The surface this binder covers is made largely of loops, with a stretch of helix among them. It mixes exposed aromatic rings, several lysines and a run of small residues, and it belongs to a metal-binding protein from Pseudomonadota.

Here is the target: MEKGNYTAEDKEFMCITGKACNKSRLAELISFIKLNGYRKIGVAYCFSVKAFAEKLKEFFAAEGIDAVFVNCKESGLMGCELSPELSGASCDPKSQAQYLNAEQTDFNINFGLCLGHGILFQKYSVAPVTTLLVKDACHKHNIMENFV

And here is the starting binder, a helical miniprotein of 74 residues: GMSPEEILEALRELLDEVRAEGDPEFNELLMDVRDTLYFFELARKFLKVEDIEEMIAELREEYERIKRERRRRA

Structure prediction before any mutation:
């Protein structure tokens, strides 16, 4: 297997990655944002983590980070628009991505989207995406329990 | 306002109601209720009760909307 071919930009990104690591994930994220000089952060979040999204807003404001938050149901998409077997309000990860793209965010966060919605969000996001919060209700969101 | 115990009871009751429907068109709502319940159980001392009360009201409204939509199709 051949080594990756790194541009000058890729090398700078790897250096920043090294400077940001070795701390809590939230501290790592804040450091990473500041070191990269991202001006506008997008946060796509799930309804179920709304209370935590409010706390993340507070943390970003305290750090002087400009952020735009969008809930998974903000577009008003209804399940019946996607399939006759679906009903009620639907998550709309594609709309979340398109909204953040229109806001010209330079970095986006997947904040508790389910597996499939997270994939779709990442697919349509122009800006790079990281996942900050992963949910797994069967294990009270302790992912490691899947492997013991 | 609701006590933390009343919130847990309300979320568990809603979870049971939605689960009893046994119909795939409730699957997203079921996920939202279940995830909200377990996040509250995990971190209730860090969460504002008022935020969860609002979330319960939104979840109940969605449940009624889905039932109305199902009746309209019948």
């Amino acid at each position: 297997m051949e080594k990756g071919n790194y541009t000058a930009e890729d090398k700078e990104f790897m250096c920043i990655t090294g400077k940001a690591c070795n701390k809590s994930r939230l501290a790592e994220l804040i450091s990473f944002i500041k070191l990269n000089g991202y001006r506008k952060i997008g946060v796509a979040y799930c309804f179920s983590v709304k209370a935590f999204a409010e706390k993340l807003k507070e943390f970003f404001a305290a750090e002087g980070i400009d952020a735009v938050f969008v809930n998974c149901k903000e577009s008003g998409l209804m399940g019946c628009e996607l399939s006759p077997e679906l009903s009620g309000a639907s998550c709309d990860p594609k709309s979340q991505a398109q909204y953040l793209n229109a806001e010209q965010t330079d970095f986006n966060i997947n904040f508790g989207l389910c597996l499939g919605h997270g994939i779709l969000f990442q697919k349509y996001s122009v800006a790079p995406v990281t996942t900050l919060l992963v949910k797994d209700a069967c294990h009270k969101h302790n992912i490691m329990e899947n492997f013991v | 306002g609701m006590s933390p115990e009343e919130i847990l009871e309300a979320l568990r009751e809603l979870l049971d109601e939605v689960r009893a429907e046994g119909d795939p068109e409730f699957n997203e709502l079921l996920m939202d209720v279940r995830d909200t319940l377990y996040f509250f159980e995990l971190a209730r001392k860090f969460l504002k009760v008022e935020d969860i009360e609002e979330m319960i009201a939104e979840l109940r409204e969605e449940y009624e909307r889905i039932k109305r939509e199902r009746r309209r199709r019948a």

Every structure and every effect on binding I describe comes from a prediction model, with no laboratory test behind it. The binder meets the target through its second and third helices and the loop between them. Each trial makes swaps in the best design so far, which I call the template. Swaps always refer to the binder, and because they come in pairs, we can seldom separate their effects.

We begin with E25R+F39L. Glu25 rests on target Ser87, while Phe39 sits among target Val49, Phe52, Leu133, Lys135 and His141. Predicted binding is about the same, so the template stands. Arg25 still reaches Ser87, and Leu39 holds on to Val49, Phe52 and His141. A smaller hydrophobic side chain apparently fills enough of this patch.

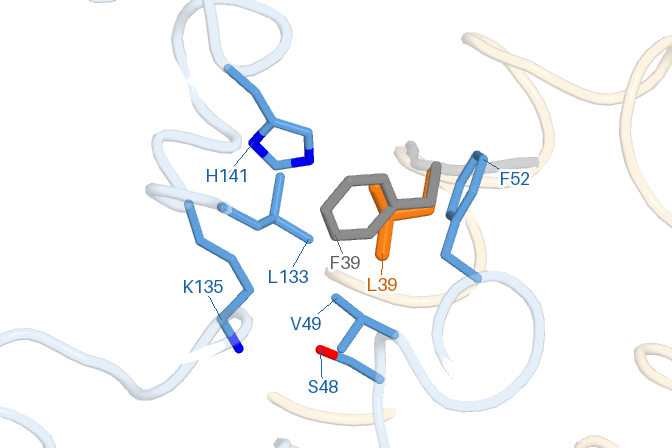
F39L with target Val49, Phe52, Leu133, Lys135 and His141, showing the old side chain in gray, the new one in orange and the target's residues in blue. Each close-up shows one of several predicted models, with close polar atoms joined by dashes; the text goes by what most predictions agree on, which may be fewer bonds.

Next comes M55I+E58T, on the third helix. Met55 lies against target Phe47, Ser48 and Lys50, and Glu58 touches that same Phe47 while forming a salt bridge with Lys50. This variant is less likely to bind, by the model, which cannot place it with confidence. Short, branched side chains may lack the reach needed here, and threonine also gives up the charge.

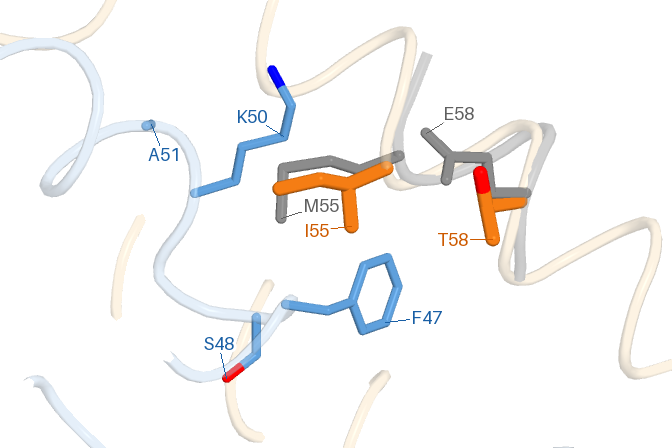
M55I+E58T beside target Phe47, Ser48, Lys50 and Ala51.

F46Y+E58L changes Glu58 again, along with Phe46, a loop residue whose backbone hydrogen-bonds to target Lys55. The pair is predicted to be harmful, and no reliable pose emerges. Leucine cannot pair with target Lys50, a plausible cost, although the tyrosine could share the blame.

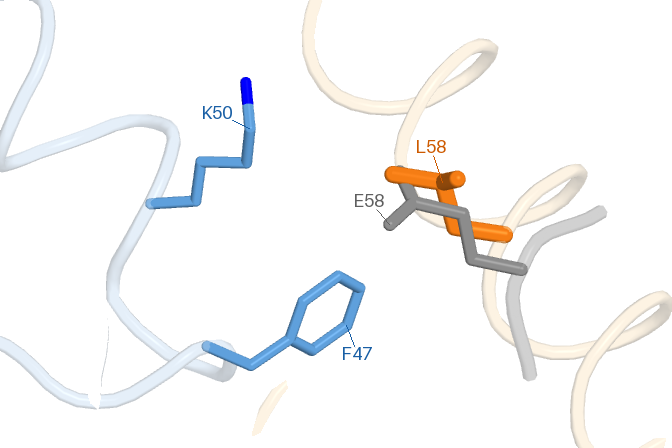
E58L near target Phe47 and Lys50.

Now take L47V+E62K. Leu47 leans on target Ala51 and Phe52; Glu62 lies over target Gly88 and Ala89, hydrogen-bonding to the latter's backbone. The swaps are predicted to be harmless, but no better, and are left behind. Val47 keeps leucine's partners, whereas Lys62 only grazes target Lys73. New salt bridges, from binder Glu28 to target Lys73 and binder Glu41 to target Lys140, may offset the loss.

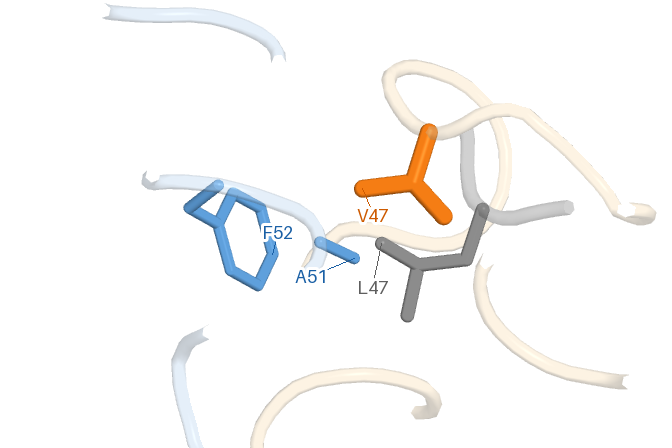
L47V against target Ala51 and Phe52.

In Y38D+D51V, the outgoing Tyr38 rests on target Ala137, and Asp51 only brushes target Ala51. Predicted binding is stronger, and this becomes the template. Asp38 forms a salt bridge with target Lys140 and a hydrogen bond with His141, and binder Glu41 also pairs with that lysine. Val51 settles against target Lys50, Ala51 and Glu54. Both changes look well matched, putting an acid by a basic patch and a nonpolar group against a helix, so either or both could explain the gain.

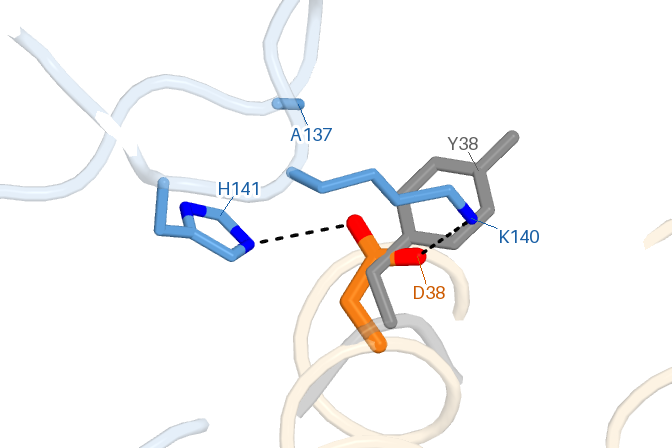
Y38D with target Ala137, Lys140 and His141.

E58K+R73A replaces Glu58, the partner of target Lys50, and Arg73, which hydrogen-bonds to target Ser87. The result is far less likely to bind, by the model, and its position is uncertain. Lysine facing lysine suggests repulsion, with the lost arginine bond a possible further cost.

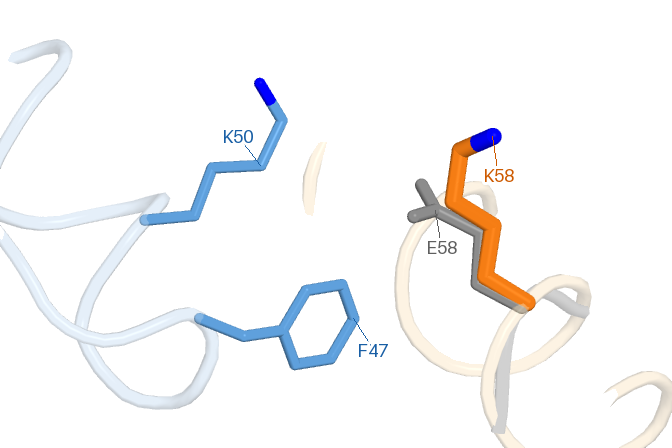
E58K near target Phe47 and Lys50.

With D35S+L59Y, we alter Asp35, which pairs with target Lys135, and Leu59, which touches target Phe47. Predicted binding hardly moves, and we keep the template. Ser35 makes only glancing contact, Tyr59 stays on Phe47, and the bridge from binder Glu58 to target Lys50 disappears. Binder Arg34 and Thr36 gain hydrogen bonds to the target's backbone, which perhaps compensate.

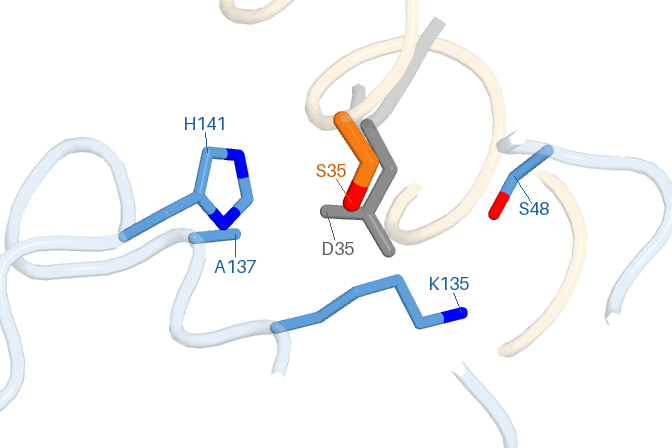
D35S among target Ser48, Lys135, Ala137 and His141.

L59E+E69T revisits Leu59 on target Phe47 and changes Glu69, which hydrogen-bonds to the backbone of target Gly88. Here predicted binding is weaker. Glu59 still meets the ring, but Thr69 has no lasting contact, and binder Glu41 loses target Lys140. A charge probably suits that aromatic surface poorly, and threonine may be too short to reach the loop.

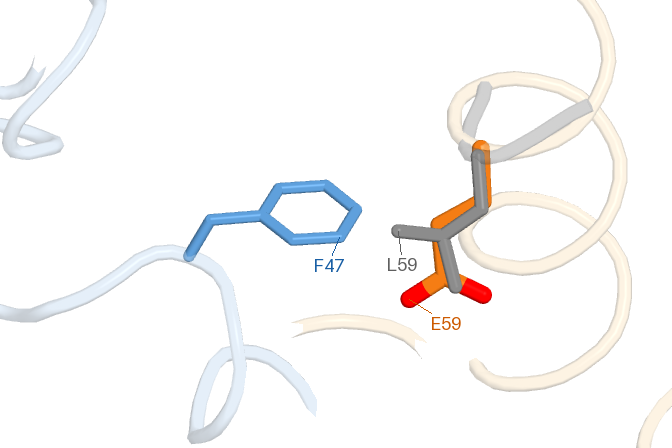
L59E against target Phe47.

E25R+R73N involves two residues that contact target Ser87, Glu25 by packing and Arg73 by a hydrogen bond. The model finds it about as likely to bind as the template, which stays. Arg25 maintains the contact, while Asn73 lets go. So the arginine's bond seems dispensable, which points toward E58K as the main trouble in E58K+R73A.

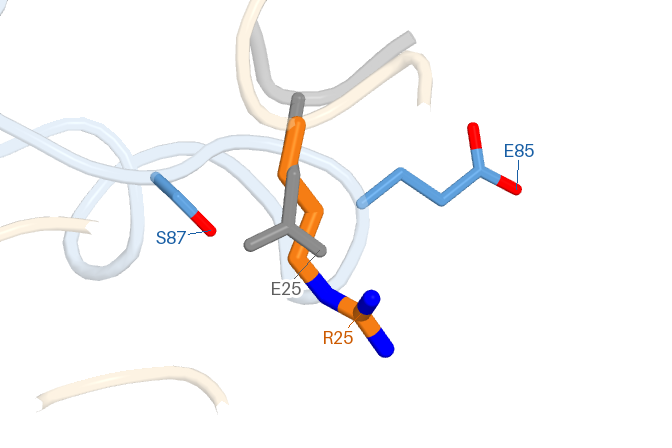
E25R beside target Glu85 and Ser87.

Consider F39K+R65W. Phe39 occupies the patch around target Val49 and Phe52, and Arg65 just skims target Met78 and Ala89. These swaps are predicted to be very harmful, leaving no dependable pose. Leucine was tolerated at 39, but lysine would push a charge among hydrophobic groups and close to target Lys135. The bulky tryptophan may contribute too.

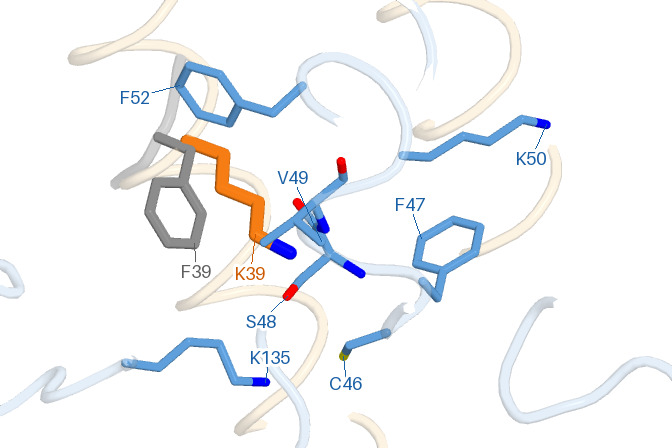
F39K overlaid on the template's pose, with target Val49, Phe52 and Lys135 among the residues drawn.

In R34Y+L42R, Arg34 starts out against target Ala137, and Leu42 lightly touches target Lys140 and His141. Predicted binding is much weaker, and the model settles on no trustworthy arrangement. Arg42 would bring positive charge to the lysine that binder Asp38 and Glu41 engage, though we cannot clear the tyrosine.

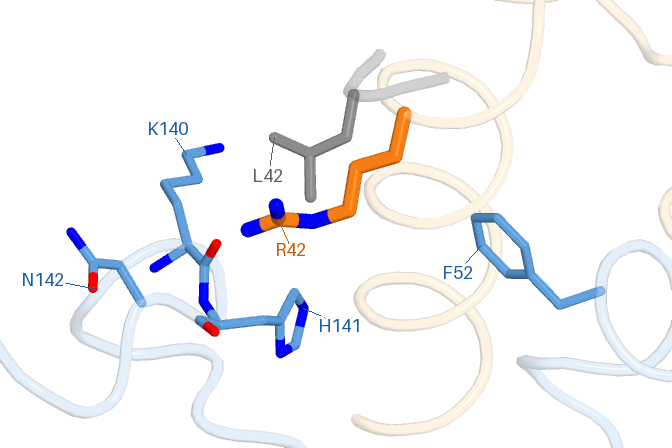
L42R overlaid on the template's pose, near target Phe52, Lys140, His141 and Asn142.

D35R+L59F takes Asp35 from its bridge with target Lys135 and replaces Leu59 on target Phe47. By the model, this design is much less likely to bind, and it has no firm placement. Serine at 35 and an aromatic ring at 59 were accepted together earlier, so I suspect the arginine, large and positive beside a lysine.

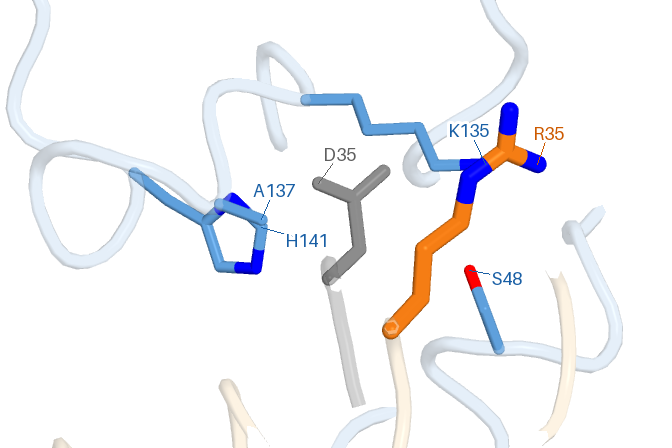
D35R with target Ser48, Lys135, Ala137 and His141.

Then there is E28K+E54K. Glu28 sits at the fringe of the site near target Lys73, and binder Glu54 forms a salt bridge with target Lys50. The pair is predicted to be severely harmful, with no convincing complex. Each swap turns an acid into a base near a target lysine, so repulsion is the likely cause.

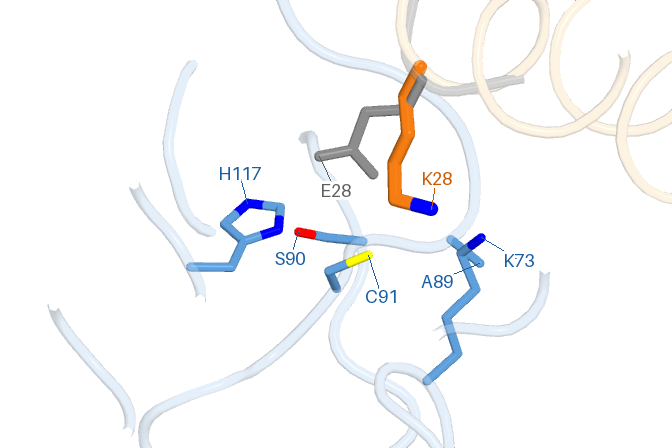
E28K overlaid on the template's pose, near target Lys73, Ala89, Ser90, Cys91 and His117.

M55W+E58R returns to Met55 and Glu58, which both contact target Phe47 and Lys50. Predicted binding is far weaker, and the pose is unresolved. Tryptophan may crowd the space that methionine fits, while arginine would face a like charge. Every replacement of Glu58 so far has fared poorly, though always alongside another swap.

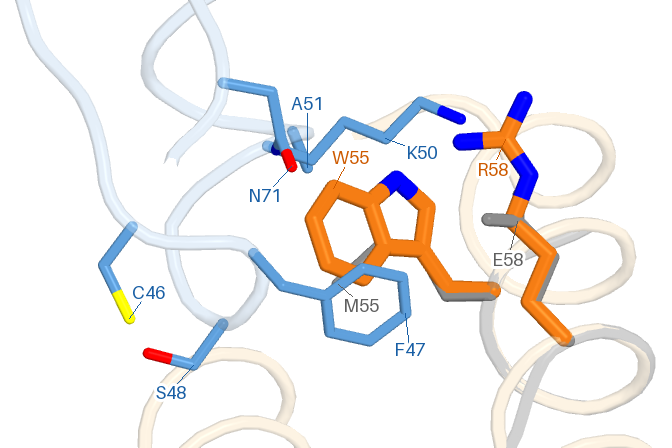
M55W+E58R overlaid on the template's pose, around target Phe47, Ser48, Lys50 and Ala51.

R34Y+M55Q changes Arg34, on target Ala137, and Met55, on target Phe47, Ser48 and Lys50. This one is less likely to bind, by the model. Tyr34 keeps its contact with Ala137. Gln55 still touches Phe47 and Lys50 and gains a hydrogen bond to the Phe47 backbone, but loses Ser48. That bond may not repay the loss of methionine's nonpolar packing, although Tyr34 was also present in an earlier setback.

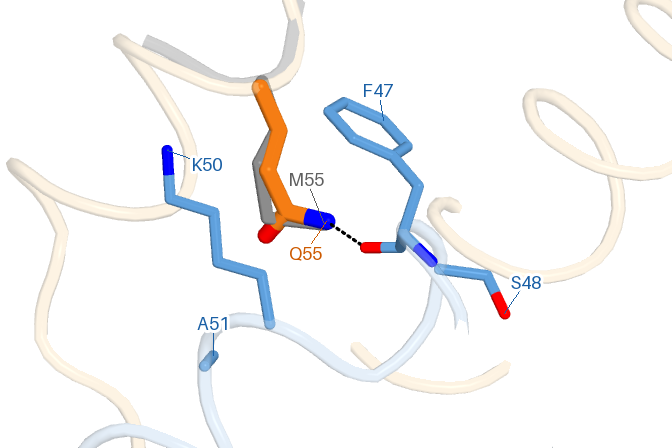
M55Q with target Phe47, Ser48, Lys50 and Ala51.

In A43G+I66V, Ala43 lies against target Phe52, and Ile66 now rests on target Ser87. Predicted binding is much stronger, and both swaps enter the template. Gly43 scarcely touches Phe52 and Val66 only grazes target Gly88, but binder Phe46 now packs against Phe52. Trimming these side chains may let the surfaces settle together, though the contacts do not fully explain so large a gain.

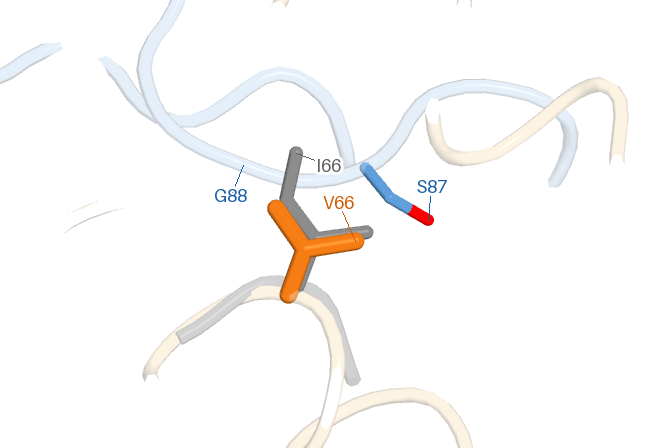
I66V beside target Ser87 and Gly88.

Now try F39Y+V51I. Phe39 fills its patch by target Val49 and Phe52, and Val51 meets target Lys50, Ala51 and Glu54. The combination is predicted to be harmful. Both new residues keep the same partners, so the contacts offer little explanation. Perhaps the added hydroxyl or the extra carbon is awkward in a close fit.

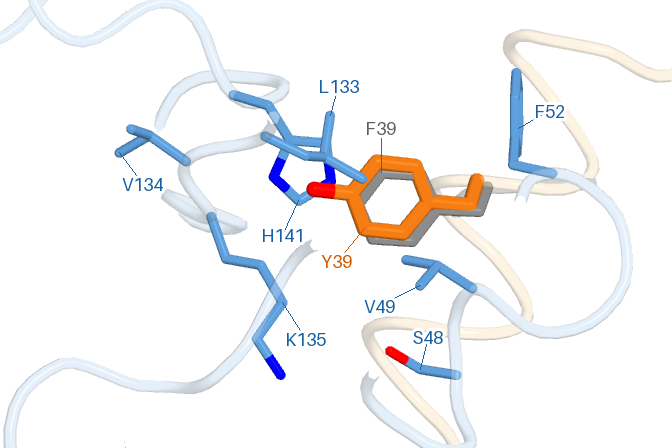
F39Y among target Val49, Phe52, Leu133, Lys135 and His141.

L8E+E25L pairs Leu8, on the first helix and without steady target contact, with Glu25, which rests on target Ser87. The design is more likely to bind, by the model, and becomes the template. Leu25 packs on Ser87 and adds a hydrogen bond to it through its own backbone. Binder Arg73 shifts from that serine to the backbone of target Pro84 and Leu86. A better seat on this loop is the likely reason, although Glu8, still off the interface, could help indirectly.

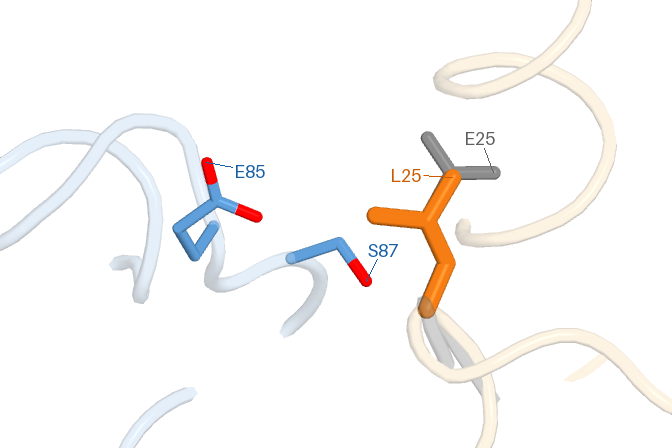
E25L beside target Glu85 and Ser87.

L25A+E41K replaces that leucine on target Ser87, together with Glu41, the partner of target Lys140. Predicted binding is much weaker. Ala25 hardly reaches the serine, Lys41 makes no stable contact, and binder Asp38 loses its hold on target His141. Alanine is probably too small, and the reversed charge may unsettle the neighboring polar contacts.

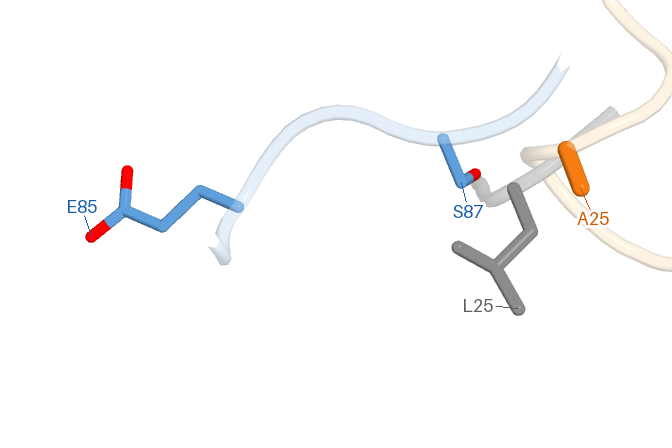
L25A beside target Glu85 and Ser87.

The best design overall therefore carries L8E+E25L+Y38D+A43G+D51V+I66V. Its interface is confidently modelled, and its predicted binding is much stronger than that of the starting binder.

Here is its sequence: GMSPEEIEEALRELLDEVRAEGDPLFNELLMDVRDTLDFFELGRKFLKVEVIEEMIAELREEYERVKRERRRRA

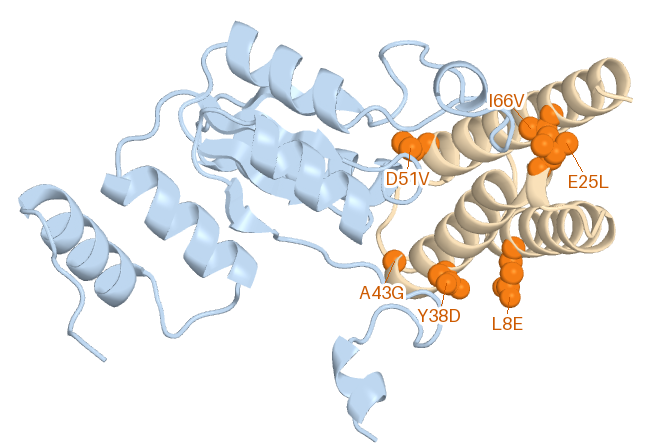
The whole final complex, with the target in pale blue, the binder in pale orange and the side chains that differ from the start as orange spheres.

So what does this target want? The predictions favor a hydrophobic center surrounded by acids. Binder Phe39 covers the patch at target Val49 and Phe52, with leucine tolerated. Binder Phe46, Leu47 and Val51 cover the adjoining helix, and Met55 and Leu59 meet target Phe47. Around them, binder Glu54 and Glu58 pair with target Lys50, Asp32 with Lys73, Asp35 with Lys135, and Asp38 and Glu41 with Lys140.

The predictions also favor small side chains at binder positions 43 and 66, and leucine at 25 against target Ser87. Binder Glu62, Glu69 and Arg73 hydrogen-bond to the backbone of that same loop, though 62 and 73 appear more forgiving.

Above all, the predictions argue for keeping new positive charge away from target Lys50, Lys135 and Lys140. They also discourage polar groups at binder position 39, an acid at 59, and replacing Met55 or Glu58. Since the swaps came in pairs, trust these recurring patterns more than the verdict on any single residue.